A minibinder against bacterial thioredoxin

The binder covers a largely nonpolar surface of bacterial thioredoxin, where a loop rich in alanine, methionine and proline runs between helices, with charged residues at the rim.

Target sequence: MIKFLDFYADWCGPCKAMAPIVKELEKGYEGKVEFQKIDVEAESEMAGKFGIMNIPTYVILKNDKELDRKSAAMPKEMLKNWIDSHL

Starting binder, 68 residues: NVDELKAMREFLKQGIKDRREARIKIRVALELFKETGEEIYLLFAMNAAEKFKFSMDEWDEIYNEVFN

The binder's helix 4 lies along the target's loop at Ala72 to Pro75, while helices 2 and 3 reach the target's helix at Gly13 to Ala17. All structures and binding effects described here are computed, and none is measured. Each mutant is made from the best design so far and compared with it, and a swap is carried forward only where stated.

1. Val2→Lys changes a residue in the binder's helix 1 that has no lasting contact with the target. The predicted verdict is an equivalent binder. Lysine makes no such contact either, probably because the position lies away from the interface.

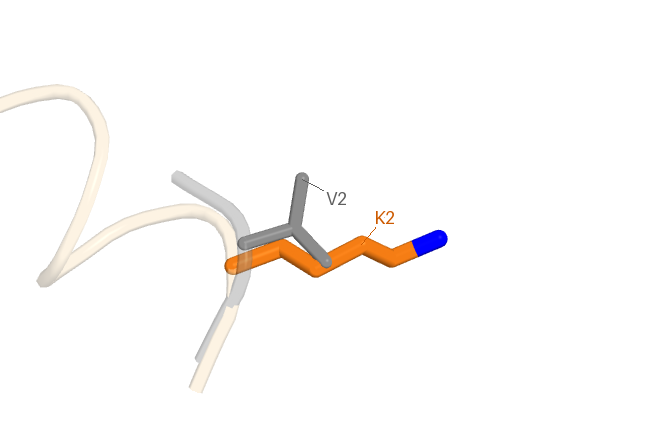
Val2→Lys, with the old side chain gray and the new one orange; target residues, blue in the close-ups, are too distant to appear here. Dashes in these pictures mark polar contacts in a single prediction; the text goes by what most predictions agree on, which may be fewer bonds.

2. Met56→Asp replaces a helix 4 side chain that rests against the target's Lys70 and Met78. The computed effect on affinity is detrimental. The mutant has no reliably modelled position on the target, and a short, charged group is probably a poor substitute for methionine's nonpolar packing.

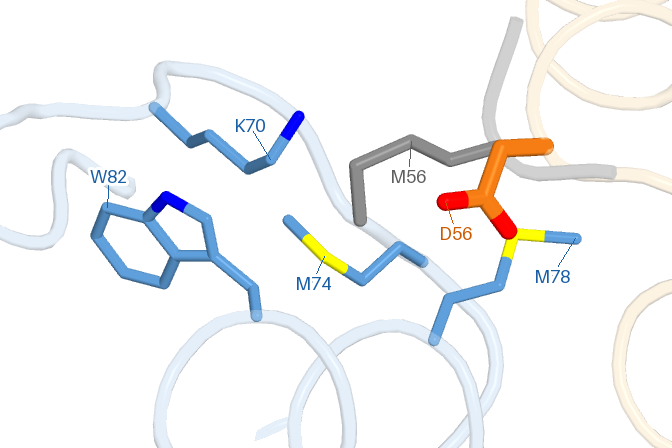
Met56→Asp, with the target's Lys70, Met74, Met78 and Trp82.

3. Met56→Ile puts a branched hydrocarbon at the same site, beside the target's Lys70 and Met78. This mutant is expected to bind no differently. Isoleucine keeps both partners and also reaches the target's Trp82, suggesting that nonpolar bulk matters here more than exact shape.

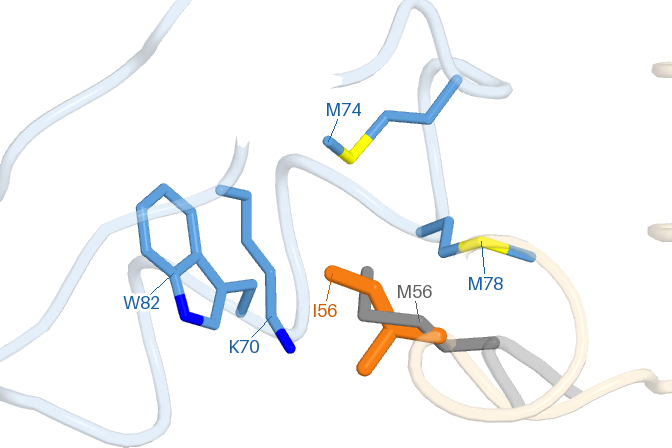
Met56→Ile, with the target's Lys70, Met74, Met78 and Trp82.

4. Met56→Glu exchanges the methionine lying against the target's Lys70 and Met78 for an acid of similar length. The prediction is an impaired binder. No dependable binding arrangement emerges. Extra length over aspartate does not rescue the acid, so charge is the likely difficulty, despite the nearby lysine.

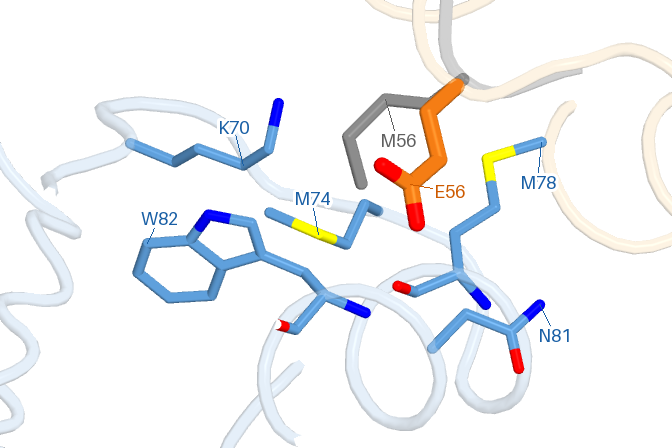
Met56→Glu, with the target's Lys70, Met74, Met78, Asn81 and Trp82.

5. Tyr63→Ala removes the helix 4 ring that covers the target's Ala72 and Ala73. The effect on affinity is predicted to be harmful. The binder's placement becomes uncertain, perhaps because a methyl group is too small to support this edge of the interface.

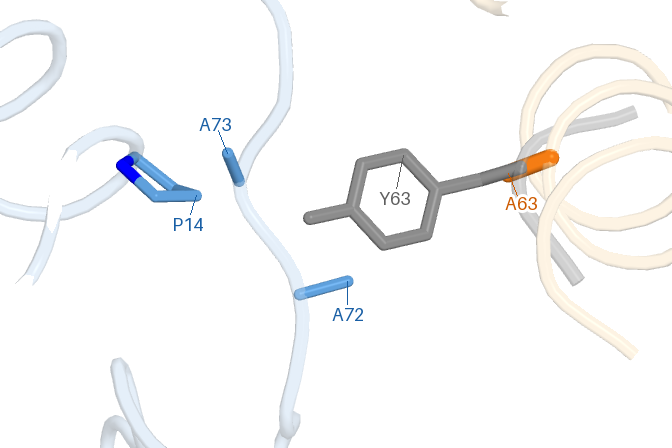
Tyr63→Ala, with the target's Pro14, Ala72 and Ala73.

6. Tyr63→Val trades the same ring, over the target's Ala72 and Ala73, for a small branched side chain. The modelled interface binds about as well as before. Valine holds no steady contact, and packing shifts elsewhere: the binder's Glu39 gains the target's Gly13 as Phe33 loses it, and its Leu43 takes over the target's Ala17 from Leu42. Direct contact from position 63 thus seems dispensable, and the contacts do not clearly explain why valine fares better than alanine.

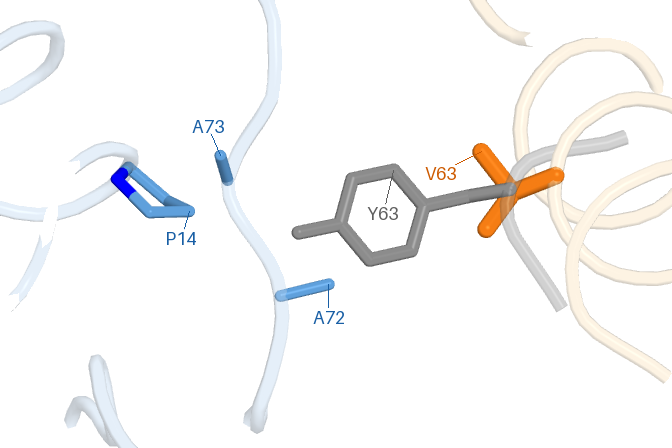
Tyr63→Val, with the target's Pro14, Ala72 and Ala73.

7. Trp59→Phe alters a helix 4 residue that hydrogen-bonds to the backbone of the target's Ala73 and presses against Ala73, Met74, Pro75 and Met78. The computed verdict is a severely impaired binder. It finds no convincing position on the target. Phenylalanine is smaller and lacks the indole NH, so lost packing and the missing hydrogen bond may both contribute.

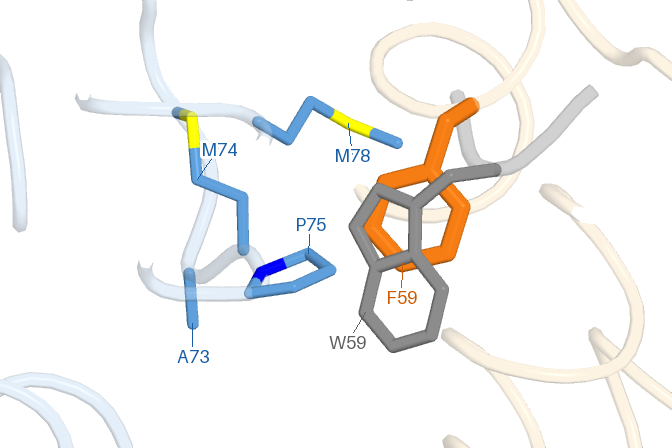
Trp59→Phe, with the target's Ala73, Met74, Pro75 and Met78.

8. Glu39→Trp enlarges a helix 3 residue that lies against the target's Lys16 and Ala17. The expected effect on affinity is detrimental. The mutant cannot be placed with confidence, and a rigid double ring may fit this rim less readily than a flexible, polar glutamate.

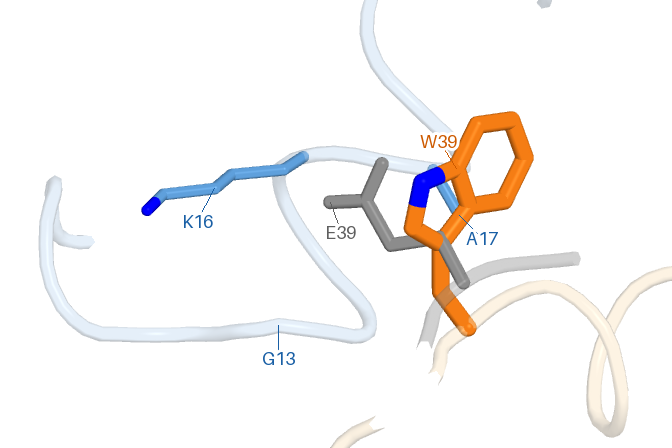
Glu39→Trp, with the target's Gly13, Lys16 and Ala17.

9. Leu43→Lys adds a charge at a helix 3 position with no persistent target contact. This mutant is predicted to bind better, and it becomes the best design so far. Lysine makes no steady contact either. Elsewhere, the binder's Met56 gains the target's Met74, while its Glu39, Leu42 and Glu50 lose contacts with the target's Lys16, Ala17 and Glu77, respectively. These shifts do not readily explain the gain.

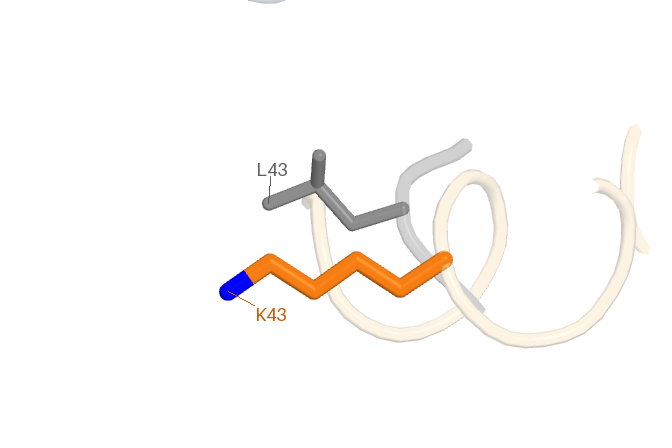
Leu43→Lys, with no target residue near enough to be drawn.

10. Met46→Leu changes a helix 3 side chain that now touches the target's Ile21, Met74 and Pro75. The predicted verdict is a weaker binder. Leucine keeps Met74 and Pro75 but loses Ile21, and new packing by the binder's Leu42 does not make up the difference. Methionine's longer, unbranched chain probably follows this surface more closely.

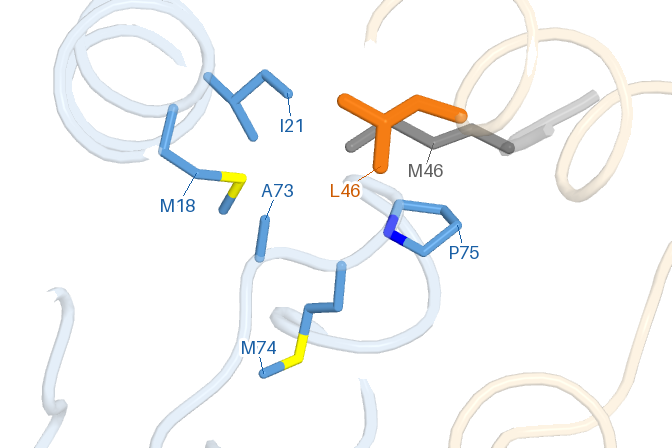
Met46→Leu, with the target's Met18, Ile21, Ala73, Met74 and Pro75.

11. Trp59→Phe, now alongside Lys43, replaces the indole that bonds to the target's Ala73 backbone and covers Ala73, Met74, Pro75 and Met78. The modelled effect on affinity is unfavorable. Phenylalanine retains Met74, Pro75 and Met78 but neither touches nor bonds to Ala73, and the binder's Asp60 loses its salt bridge to the target's Lys70. An aromatic ring alone appears insufficient.

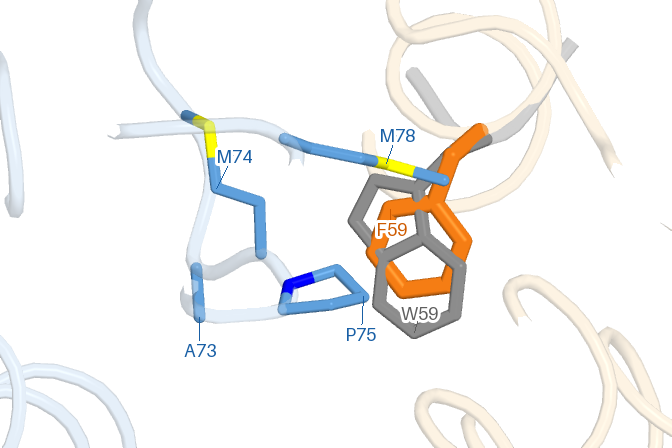
Trp59→Phe, with the target's Ala73, Met74, Pro75 and Met78.

12. Glu50→Gln neutralizes a helix 3 residue that leans on the target's Pro75. The interface is computed to bind much as before. Glutamine has no lasting contact, which suggests that neither the charge nor this packing contributes much.

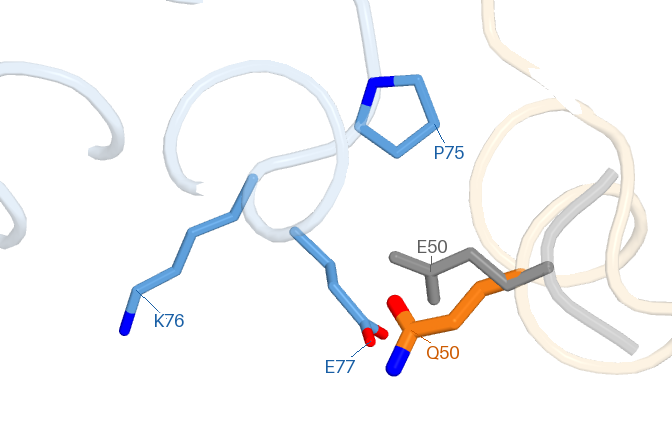
Glu50→Gln, with the target's Pro75, Lys76 and Glu77.

13. Trp59→Asn puts a small amide in place of the ring that bonds to the target's Ala73 and lies over Met74, Pro75 and Met78. The prediction is a greatly impaired binder, with no trustworthy bound arrangement. Asparagine can donate a hydrogen bond, but it probably lacks both the reach and the nonpolar surface of tryptophan.

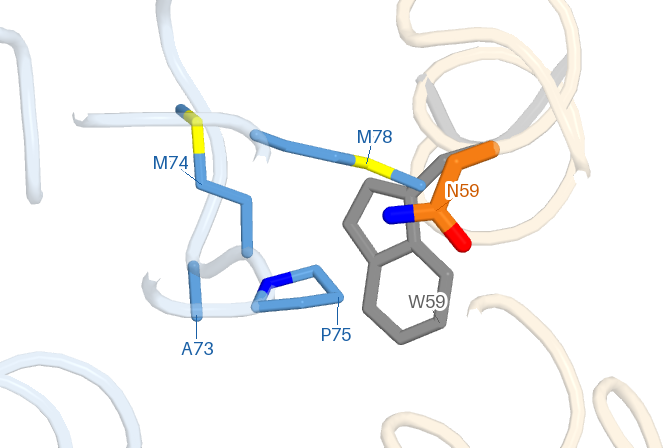
Trp59→Asn, laid onto the earlier design's pose, with the target's Ala73, Met74, Pro75 and Met78.

14. Met56→Asp is made with Lys43 present, where the methionine nestles among the target's Lys70, Met74, Met78 and Trp82. The predicted effect on affinity is strongly detrimental. The binder's position is again unresolved, consistent with the cost of stripping water from a carboxylate in a mostly nonpolar site.

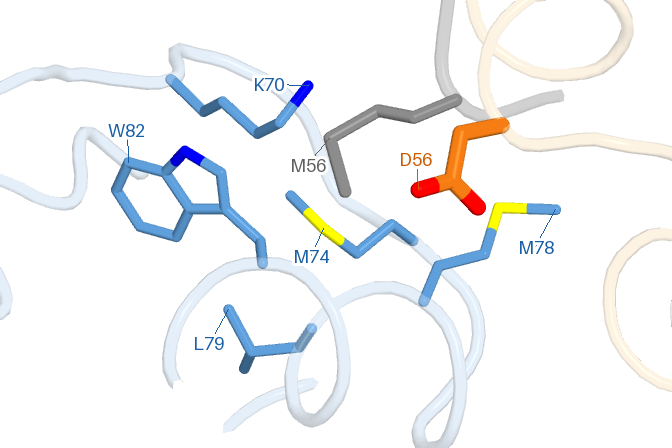
Met56→Asp, with the target's Lys70, Met74, Met78, Leu79 and Trp82.

15. Asp60→Met replaces the helix 4 acid that forms a salt bridge with the target's Lys70. This mutant is expected to bind far better, and it becomes the best design so far, carrying both Lys43 and Met60. Methionine settles against the target's Ala72. The binder's Tyr63 gains a hydrogen bond to the target's Ala73 backbone, while its Met56 leaves Lys70. A closer fit along the loop probably outweighs the ion pair, since salt bridges open to water often contribute little.

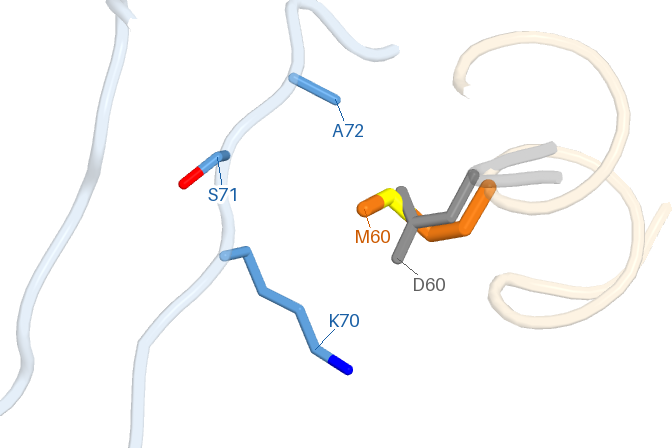
Asp60→Met, with the target's Lys70, Ser71 and Ala72.

16. Glu39→Trp is made with Lys43 and Met60 in place, where the glutamate rests on the target's Ala17. The computed verdict is a much weaker binder. Tryptophan only grazes Ala17, so it apparently gains little packing while leaving a large nonpolar ring at the rim.

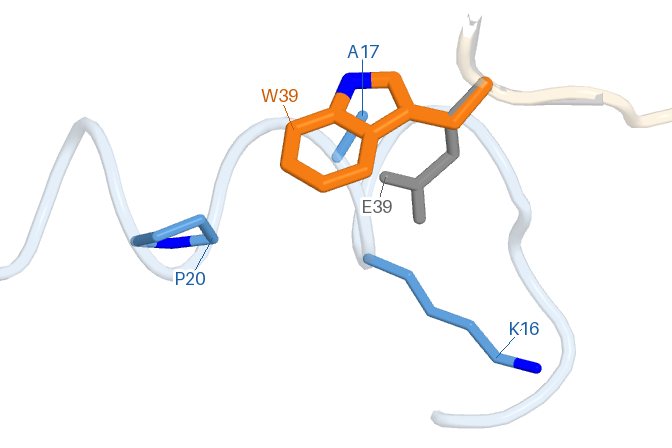
Glu39→Trp, with the target's Lys16, Ala17 and Pro20.

17. Phe33→Tyr adds a hydroxyl to the helix 2 ring that covers the target's Gly13 and Pro14. No appreciable effect on affinity is expected. Tyrosine keeps Pro14 and loses Gly13. Elsewhere, the binder's Glu50 and Met56 regain the target's Glu77 and Lys70, respectively, while its Met46 loses the target's Ala73. These changes may roughly cancel.

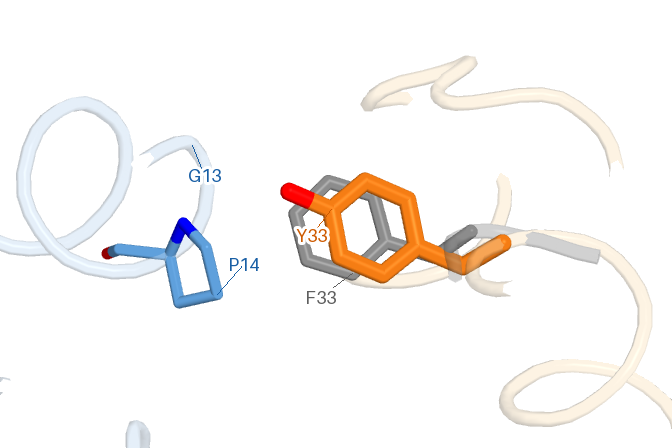
Phe33→Tyr, with the target's Gly13 and Pro14.

18. Met46→Ile introduces a β-branched residue where methionine spans the target's Ala73, Met74 and Pro75. The interface is predicted to bind worse. Isoleucine touches only Pro75 and, like leucine, probably lacks the reach and flexibility to cover the site.

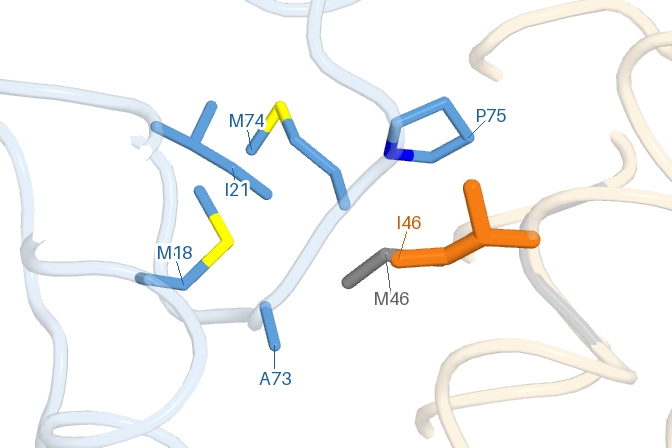
Met46→Ile, with the target's Met18, Ile21, Ala73, Met74 and Pro75.

The best design overall is Leu43→Lys/Asp60→Met. It is predicted to bind far better than the starting binder, and its interface is modelled with confidence.

Final binder: NVDELKAMREFLKQGIKDRREARIKIRVALELFKETGEEIYLKFAMNAAEKFKFSMDEWMEIYNEVFN

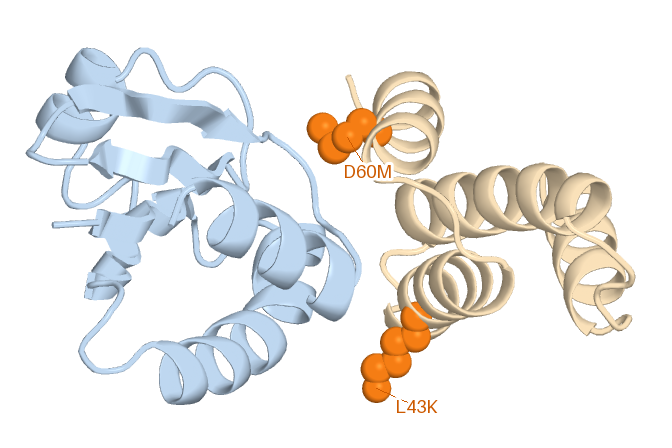
The whole final complex, with the target pale blue, the binder pale orange and the side chains from Leu43→Lys/Asp60→Met as orange spheres.

The predictions favor a binder that covers the target's loop from Ala72 to Pro75 with nonpolar side chains and hydrogen-bonds to the Ala73 backbone. The binder's Trp59 does both and appears to be the anchor. Around it, they favor flexible methionine at binder position 46, methionine or isoleucine at 56, and methionine over aspartate at 60. Tyr63 also bonds to the loop in the final design, although valine serves about as well in the starting one.

Toward the edges, the binder accepts phenylalanine or tyrosine at 33 and glutamate or glutamine at 50, and lysine is favored over leucine at 43 for reasons that remain unclear. The predictions argue against phenylalanine or asparagine at 59, acids at 56, shorter branched chains at 46, alanine at 63 and tryptophan at 39.